# Antibody Fv variants against a Balneolaceae winged helix-turn-helix domain-containing protein

Target sequence: MNSSKKKIQIKQVLDELKQEPATSMMLSIRTGILRCNCTRYLNKLEGQGRVTVTKEDKCAVTGYTAKYYSAKPEHFPPETQSNLFGPQRCQV

Starting Fv, with VH and VL each numbered sequentially: VH: EVKLLESGGGLVQPGGSQKLSCAASGFTFSKYYMSWVRQAPGKGLEWIGEISPDSSSINYTPSLKDKFIISRDNAKNTLYLQMSKVRSEDTALYYCARKNHLGLAYWGQGTTLTVSS VL: DIVMTQAAFSNPVTLGTSASISCRSSKSLEDDDGIELLYWYLQKPGQSPQLLIYQASNRASGVPDRFSSSGSGTDFTLRISRVEAEDVGVYYCAQALDKLMTFGGGTKLEIK

Predicted complex (target, then binder):
């Protein structure tokens, strides 16, 4: 697959996941991208922290249990580090 | 609260093998990429590698690939680093870290491996 | 292999003034859709590293707004606008393009 086509498809997947969580098969149906490519893109994007798994539940398309992915900010786990800097320590 | 506790360090002979562990708690371990990073005394951080939640993708710094094996046991909430043919330059503090959409946001305190020479 | 280059030391700074730390990569860190996969970490003396900046410009939770980061492609800069004593430590940039991660050599921030 050439670089331009891959860029377009990854952007399509991200745009779908910014709207609603989806499984790889749901993404394939919605975008027309081959499911095997959706799976590869999801693995890349998950490894980069750009999508997250929200649940494992029955896929709306296949009926089998699958991972639902999302790129919505509110679906990512909150990140809290130890207080590293001044005034926050004093407030404790 | 997220906690990562490394263990299995200590003194080893050159040419030997060692297995480090990282016990995880306070989060759903099976959902996260996990990483190993080391720091030799007085030196910078060196990324060793990462493992995906289901172990389907394991990536290493190329120069370290033949030396280290990363694995995980999701039933035990434990990350592992198997080391072989250790040398004096493997003396370092070994950290485990949880990867998320923000990068390596949670780190353990590390376990020290000392390779005698 | 992507090489991340940092100077080992910043110029010592006076408390309350600005500091800048540079990071250069041997290859563009822009991913397929324009996101810059560049990260900054701080290791305070005797502590584990902690994430400061993700994806080139976003502050991690709990990081004060006096920390900011700019740059794109191969050249990136971390700025600290009002340096405080607690900012002392070693600052590492890191790339996370294409399944591999590489840290820079680290830049030590020193106070005059």
């Amino acid at each position: 697959m050439n670089s331009s086509k891959k860029k377009i498809q990854i952007k399509q997947v991200l745009d779908e996941l910014k709207q609603e969580p989806a499984t790889s098969m749901m993404l394939s149906i919605r975008t027309g991208i081959l499911r095997c490519n959706c799976t590869r893109y999801l693995n890349k994007l998950e490894g980069q922290g750009r999508v997250t798994v929200t649940k494992e539940d029955k896929c709306a398309v296949t009926g089998y249990t699958a991972k639902y992915y999302s790129a919505k900010p509110e679906h990512f786990p909150p990140e809290t580090q130890s207080n590293l800097f001044g005034p926050q320590r004093c407030q404790v | 609260e997220v906690k990562l506790l490394e263990s299995g360090g200590g003194l080893v002979q050159p040419g030997g093998s060692q297995k480090l562990s990282c016990a995880a708690s306070g989060f759903t371990f099976s959902k996260y990429y996990m990483s190993w990073v080391r720091q030799a005394p007085g030196k910078g951080l060196e990324w060793i590698g990462e493992i995906s939640p289901d172990s389907s993708s394991i990536n290493y710094t190329p120069s370290l690939k033949d030396k280290f094996i990363i694995s995980r046991d999701n039933a035990k909430n434990t990350l592992y680093l198997q080391m072989s043919k250790v040398r004096s330059e493997d003396t370092a503090l070994y950290y485990c870290a949880r990867k998320n959409h923000l990068g390596l946001a949670y780190w353990g305190q590390g376990t020290t491996l000392t390779v005698s020479s | 292999d992507i090489v991340m280059t940092q100077a080992a030391f910043s110029n010592p700074v006076t408390l309350g003034t600005s500091a800048s730390i540079s990071c250069r990569s041997s290859k563009s860190l822009e991913d397929d859709d324009g996101i810059e996969l560049l990260y900054w970490y701080l290791q305070k003396p005797g502590q584990s590293p902690q994430l400061l900046i993700y994806q080139a410009s976003n502050r991690a939770s709990g990081v004060p707004d006096r920390f900011s980061s700019s740059g794109s492609g191969t050249d990136f800069t971390l700025r600290i606008s009002r340096v405080e004593a607690e900012d002392v430590g070693v600052y590492y940039c890191a790339q996370a393009l294409d399944k591999l991660m590489t840290f820079g050599g680290g830049t030590k921030l020193e106070i005059k």

All structures and binding effects described here are computed estimates that only experiments could confirm.

## VH L102T and VL L37K

The pairing of VH L102T with VL L37K is expected to weaken the complex with the target. It replaces hydrophobic leucines with a small polar residue in CDR-H3 and a positive charge in CDR-L1. Neither the starting Fv nor the mutant docks reliably, so no contact can explain the decline. The starting Fv remains the best design so far.

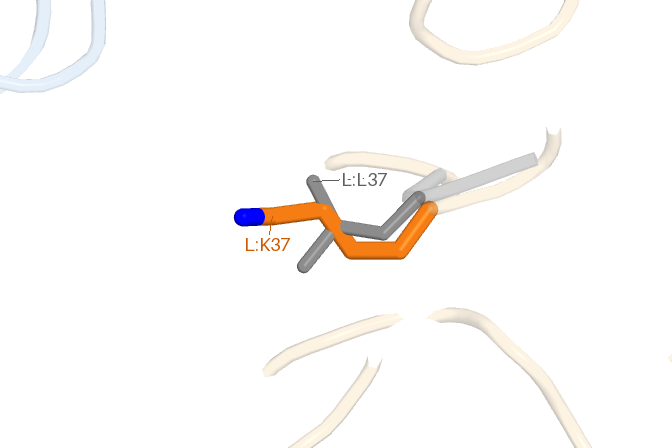
VL L37K, superimposed with no target residue near enough to draw; close-ups show old side chains in gray, new ones in orange and target residues in blue. The close-ups each come from a single predicted structure, whose polar contacts are dashed; the text follows the consensus of the predictions, so the two can differ.

## VH Y32I and Y106D

In the VH Y32I/Y106D mutant, predicted recognition of the target is poorer. Aromatic rings give way to a branched aliphatic group in CDR-H1 and a short acid in CDR-H3. The placement stays uncertain, and the pair is dropped.

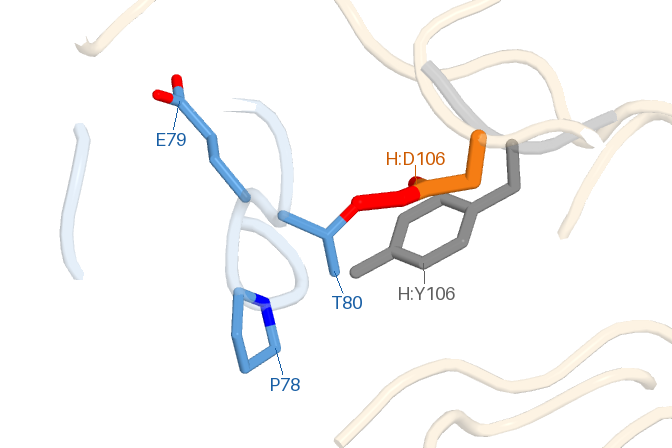
VH Y106D with target Pro78, Glu79 and Thr80.

## VH Y33A and Y106R

According to the model, VH Y33A with Y106R decreases binding. Alanine removes a ring from CDR-H1, while arginine brings a flexible cation into CDR-H3. With no dependable pose, neither change can be singled out, and neither is kept.

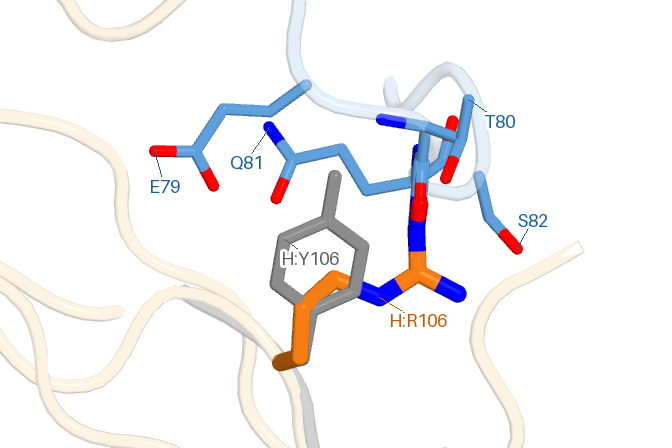
VH Y106R, superimposed, with target Glu79, Thr80, Gln81 and Ser82.

## VH Y32I

Judged against the starting Fv, VH Y32I alone leaves predicted binding about the same. The new Ile32 rests against target Pro77, a reasonable nonpolar pairing, whereas Tyr32 has no reliably placed partner. This brings no clear gain, and the starting Fv is retained. The result suggests that Y106D is responsible for the decline of the earlier Y32I/Y106D mutant.

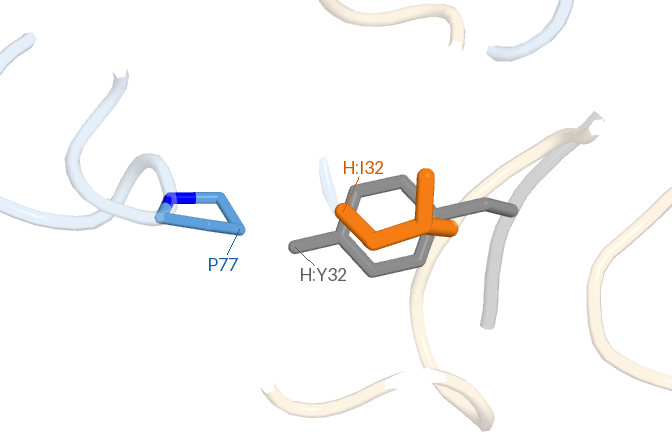
VH Y32I with target Pro77.

## VH D54E and VL I35Y

For VH D54E with VL I35Y, the computation gives weaker binding. The first change lengthens an acid in CDR-H2, and the second puts an aromatic ring in CDR-L1. No trustworthy interface emerges to account for the result, and both are discarded.

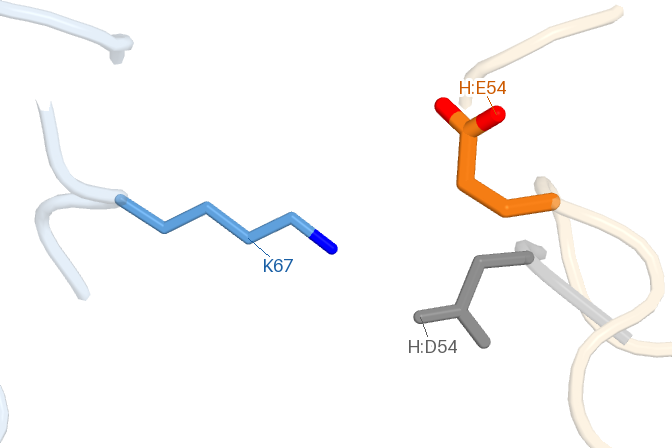
VH D54E with target Lys67.

## VH Y33D

The VH Y33D mutant is predicted to be impaired in binding. Aspartate replaces a broad aromatic surface in CDR-H1 with a small charged group that is costly to bury. That may matter, but the docking is too uncertain to tell. Tyr33 stays.

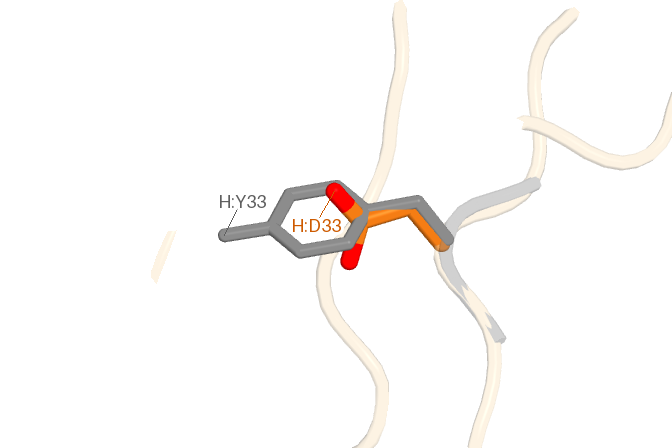
VH Y33D, superimposed, with no target residue near enough to draw.

## VH Y33H and L102K

Together, VH Y33H and L102K are expected to weaken the complex. Histidine offers a smaller, more polar ring, and lysine places a charge at a hydrophobic CDR-H3 position. The pose is again unresolved, and the starting Fv remains the reference.

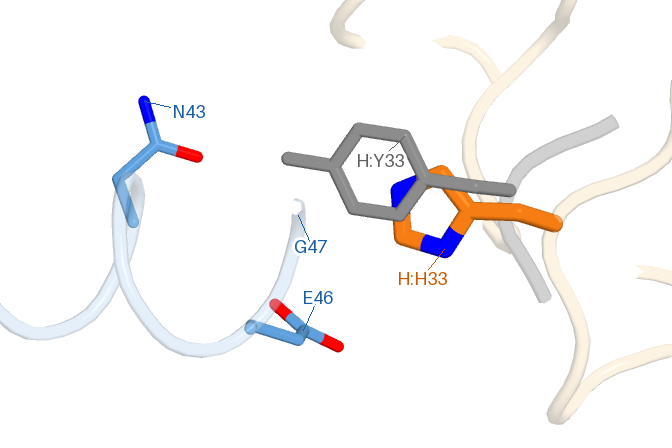
VH Y33H with target Asn43, Glu46 and Gly47.

## VH N100F and A105G

In the VH N100F/A105G mutant, predicted recognition of the target is far better. Where the starting Fv has no settled position, CDR-H3 now docks with Phe100 against target Phe76 and Glu79, while Gly105 only grazes Glu79.

A phenyl ring can cover both an aromatic neighbor and the aliphatic stem of a glutamate, which a small polar asparagine does poorly. Glycine may give the loop extra room or backbone freedom. The changes arrive together, so their shares of the gain are unknown. Both are carried forward in the new best design so far.

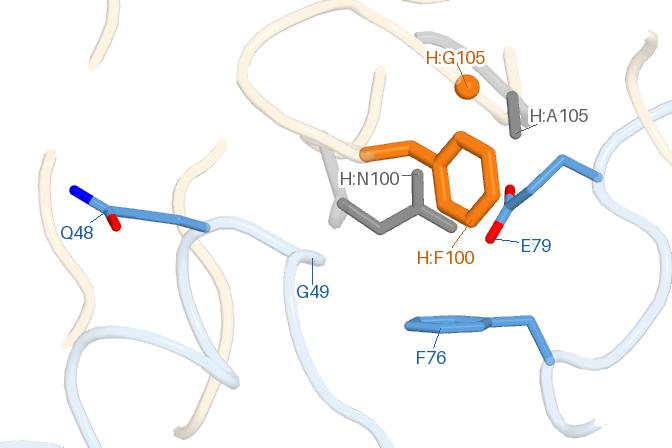
VH N100F and A105G, superimposed, with target Gln48, Gly49, Phe76 and Glu79.

## VL S61L

According to the model, VL S61L decreases binding. Ser61, in CDR-L2, lies against target Pro78 and hydrogen-bonds through its backbone to Thr80. Leucine keeps the proline contact but loses that bond, and VH Tyr106 loses its hydrogen bond to target Gln81. A bulky nonpolar group may be a poor match for this partly polar site. The change is not kept.

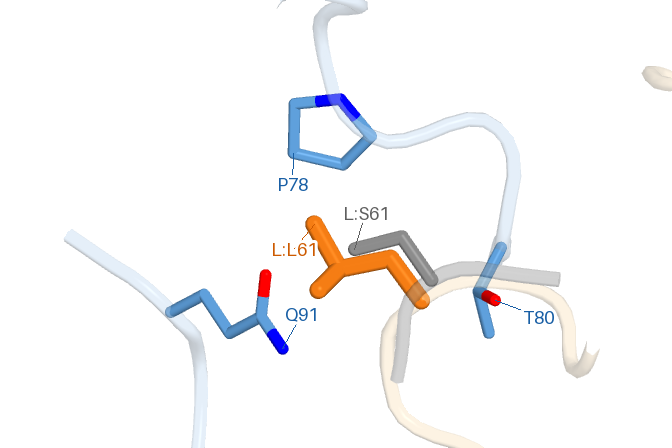
VL S61L with target Pro78, Thr80 and Gln91.

## VH F100H and VL L97F

Judged against the best design so far, VH F100H with VL L97F greatly diminishes predicted binding. Phe100 packs against target Phe76 and Glu79, whereas VL Leu97, in CDR-L3, has no consistent target contact. The mutant no longer docks reliably. A smaller, more polar ring at VH 100 is a plausible cause, although the added VL bulk could also disturb the loops. Both changes are dropped.

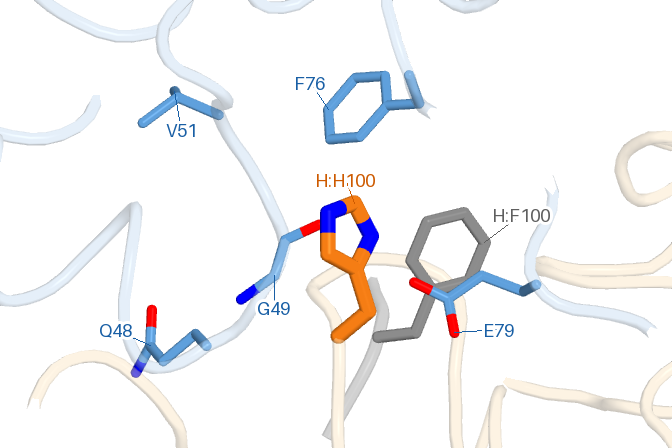
VH F100H, superimposed on the earlier pose, with target Gln48, Gly49, Val51, Phe76 and Glu79.

## VH Y32N and K99S

For VH Y32N with K99S, the computation gives much weaker binding. In the best design so far, Tyr32 lies against target Gly47 and Lys99 against Gln48. Both replacements are shorter and polar, and the mutant has no dependable pose. Reduced coverage of this helix end may be the reason, but the effects cannot be separated. Neither change is retained.

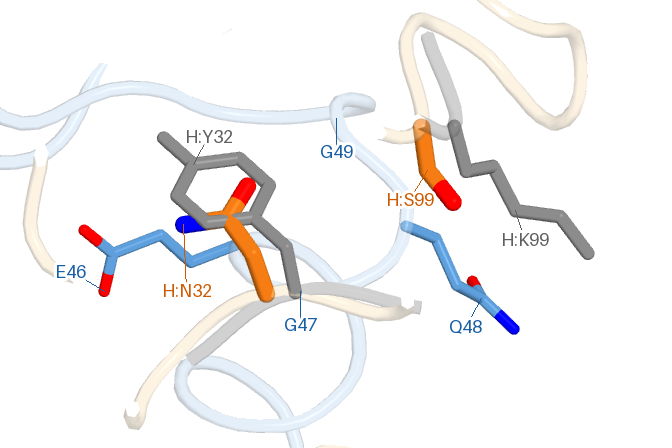
VH K99S and Y32N with target Glu46, Gly47, Gln48 and Gly49.

## VH F100H and H101D

The VH F100H/H101D mutant is predicted to be severely impaired in binding. Beforehand, both residues touch target Phe76, and the His101 backbone hydrogen-bonds to the backbone of Gln48 and Gly49. Afterwards, no reliable pose remains, and the pair is dropped.

Both mutants carrying His100 lose their docking, which is consistent with a preference for phenylalanine, although F100H is never tested alone. Asp101 may add a penalty by bringing a charge near target Phe76.

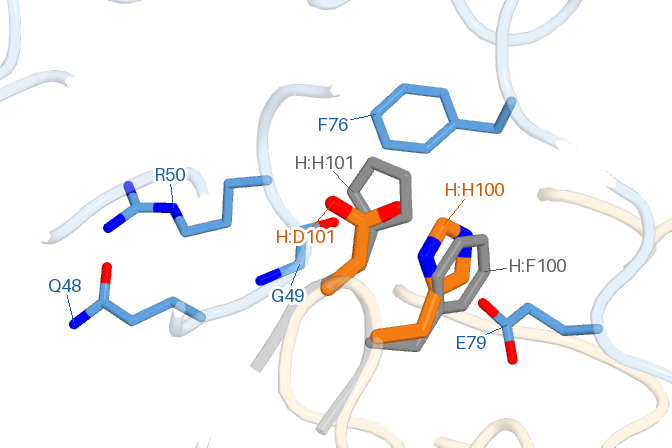
VH H101D and F100H, superimposed on the earlier pose, with target Gln48, Gly49, Arg50, Phe76 and Glu79.

## VL S61Q

The VL S61Q change is expected to leave the strength of the complex essentially unchanged. Like leucine, glutamine keeps the contact with target Pro78 while giving up the backbone bond to Thr80, and the bond from VH Tyr106 to target Gln81 again disappears. Those losses alone therefore cannot explain the leucine result. The position may simply tolerate a polar side chain better than a hydrophobic one. Ser61 stays.

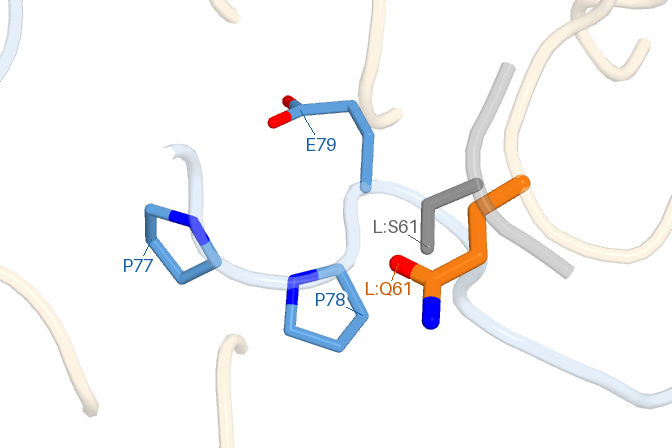
VL S61Q with target Pro77, Pro78 and Glu79.

## VH R98S

In the VH R98S mutant, predicted recognition of the target is far poorer. Arg98, at the base of CDR-H3, forms a salt bridge with target Glu79. Serine has neither the reach nor the charge to replace it and makes no lasting target contact.

VH Tyr106 rearranges, trading its hydrogen bonds to Glu79 and Gln81 for one to the Pro77 backbone and for packing against Pro78 and Glu79. VL Asp33 also loses touch with target Lys11. Because this is a single change, it is good evidence that the salt bridge helps hold the interface in place. Arg98 is retained.

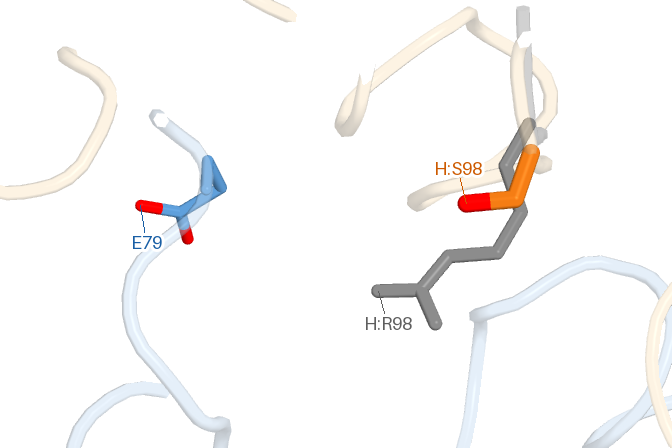
VH R98S with target Glu79.

## VH L102V

According to the model, VH L102V sharply decreases binding. Leu102 packs against target Gln48 and Arg50 and makes a main-chain hydrogen bond with Gln48. Valine merely brushes Gly49, and the pose shifts.

VH Lys31 and Tyr33 lose their backbone bonds to target Gly47. The shift separates VH Lys31 from the like-charged target Lys67, brings VH Tyr33 against Glu46, and gives VL Asp31 a salt bridge to target Lys44 and a hydrogen bond to Gln48. These gains evidently do not compensate. Valine is shorter and branches next to the backbone, so it probably cannot maintain the same loop fit. Leu102 stays.

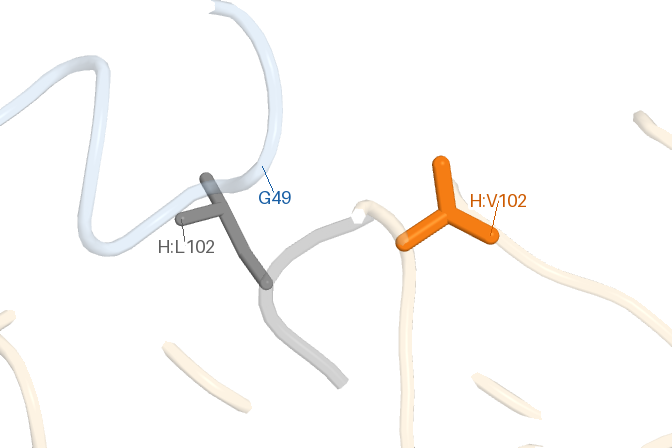
VH L102V, superimposed, with target Gly49.

## VH H101Q

Judged against the best design so far, VH H101Q improves predicted binding. Glutamine preserves the main-chain hydrogen bonds to target Gln48 and Gly49 but gives up the histidine's packing against Phe76. The bond from VH Tyr106 to target Gln81 is also lost.

The contacts do not explain the gain. One possibility is that a flexible, neutral side chain fits more easily while the backbone does the binding. H101Q joins N100F and A105G in the best design so far.

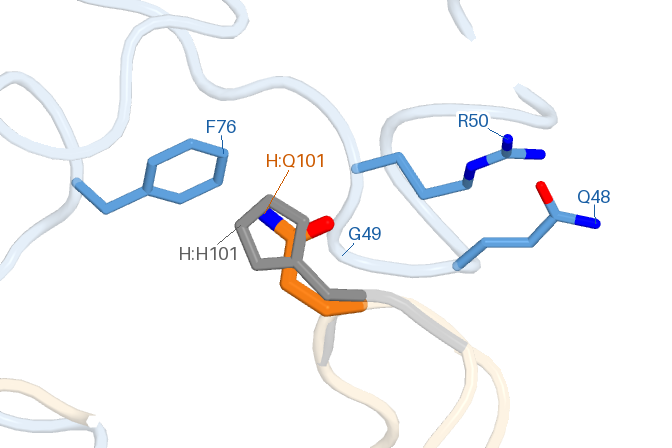
VH H101Q with target Gln48, Gly49, Arg50 and Phe76.

## VH L102M and G105F

For VH L102M with G105F, the computation gives much weaker binding. Methionine reproduces the leucine's backbone bond to target Gln48 and its packing against Gln48 and Arg50. Phe105 presses against Glu79 and Gln81, where glycine only skims Thr80.

VH Tyr32 gains contact with target Gly47, and VL Ser61 with Glu79, but VH Phe100 comes away from target Phe76. Bulk at position 105 may be displacing the loop, although a cost from methionine cannot be excluded. Both changes are discarded.

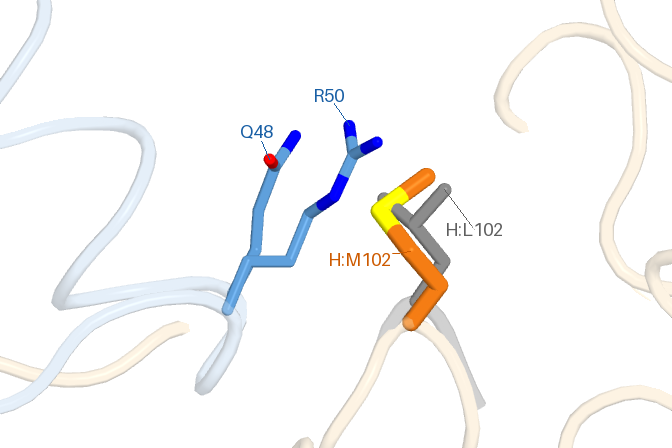
VH L102M with target Gln48 and Arg50.

## VH Y32I with the remodelled CDR-H3

Added to the best design so far, VH Y32I is predicted to improve binding. Tyr32 makes only glancing contact with target Glu46 and Gly47, whereas Ile32 packs against Glu46, plausibly along its aliphatic stem. VL Gln50 gains contact with target Thr80. The improvement comes despite the loss of a salt bridge from VH Lys31 to Glu46 and of VH Tyr33 packing against Gln48.

The same change is neutral in the starting Fv, where it meets target Pro77 instead, so its value appears to depend on how CDR-H3 positions the antibody. It is carried forward.

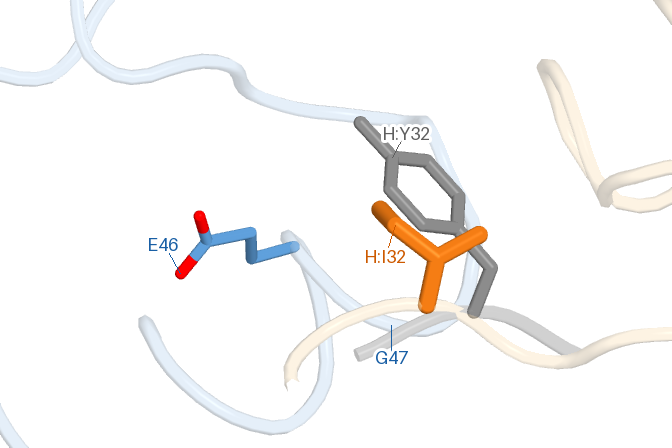
VH Y32I with target Glu46 and Gly47.

## The final design

The overall best design carries VH Y32I, N100F, H101Q and A105G, with VL unchanged. It has a confidently modelled interface and far better predicted binding than the starting Fv.

Final sequence: VH: EVKLLESGGGLVQPGGSQKLSCAASGFTFSKIYMSWVRQAPGKGLEWIGEISPDSSSINYTPSLKDKFIISRDNAKNTLYLQMSKVRSEDTALYYCARKFQLGLGYWGQGTTLTVSS VL: DIVMTQAAFSNPVTLGTSASISCRSSKSLEDDDGIELLYWYLQKPGQSPQLLIYQASNRASGVPDRFSSSGSGTDFTLRISRVEAEDVGVYYCAQALDKLMTFGGGTKLEIK

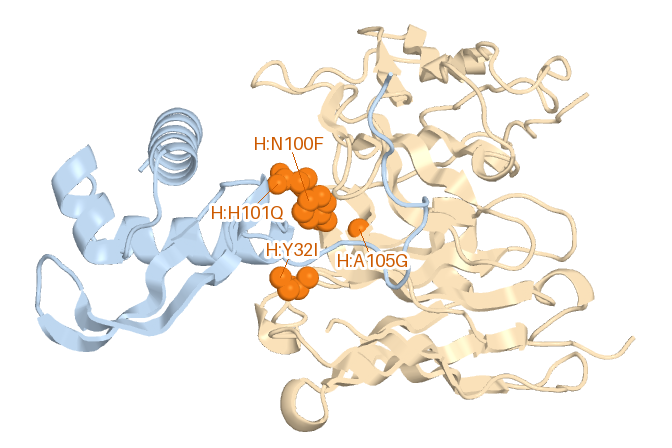
The final complex, with the target in pale blue, the Fv in pale orange and side chains that differ from the start as orange spheres.

## What the predictions favor for this target

At target Glu46 to Arg50, the predictions favor backbone pairing supported by close side-chain packing. VH Lys31 and Tyr33 bond to the Gly47 backbone, and VH Gln101 and Leu102 to that of Gln48, with Gln101 also reaching Gly49. This arrangement suits aliphatic isoleucine at VH 32, neutral glutamine at 101 and the reach of leucine at 102, with VH Lys99 lying against Gln48.

At target Phe76 to Gln81, they favor a long cation at VH 98 to pair with Glu79. Phenylalanine at VH 100 and glycine at 105 are supported as a pair, and VH Tyr106 lies along Glu79 to Gln81.

VL supplies a further, largely hydrophobic surface. Its framework residues Leu42, Leu52, Val63, Pro64, Phe67 and Glu86 surround target Phe85, VL Lys44 and Gln50 meet Leu84, and VL Asp32 forms a salt bridge with target Lys7. No mutant tests these positions.

The clearest things to avoid are losing the arginine at VH 98, shortening VH 102 to valine, and placing leucine at VL 61. Aspartate at VH 33 is also disfavored in the starting Fv. Histidine at VH 100, bulk at 105, and small polar residues at 32 and 99 are suspect, though only from combined changes. Added contacts do not in themselves improve predicted binding, particularly when they come at the expense of the backbone pairing or the grip on target Phe76 and Glu79.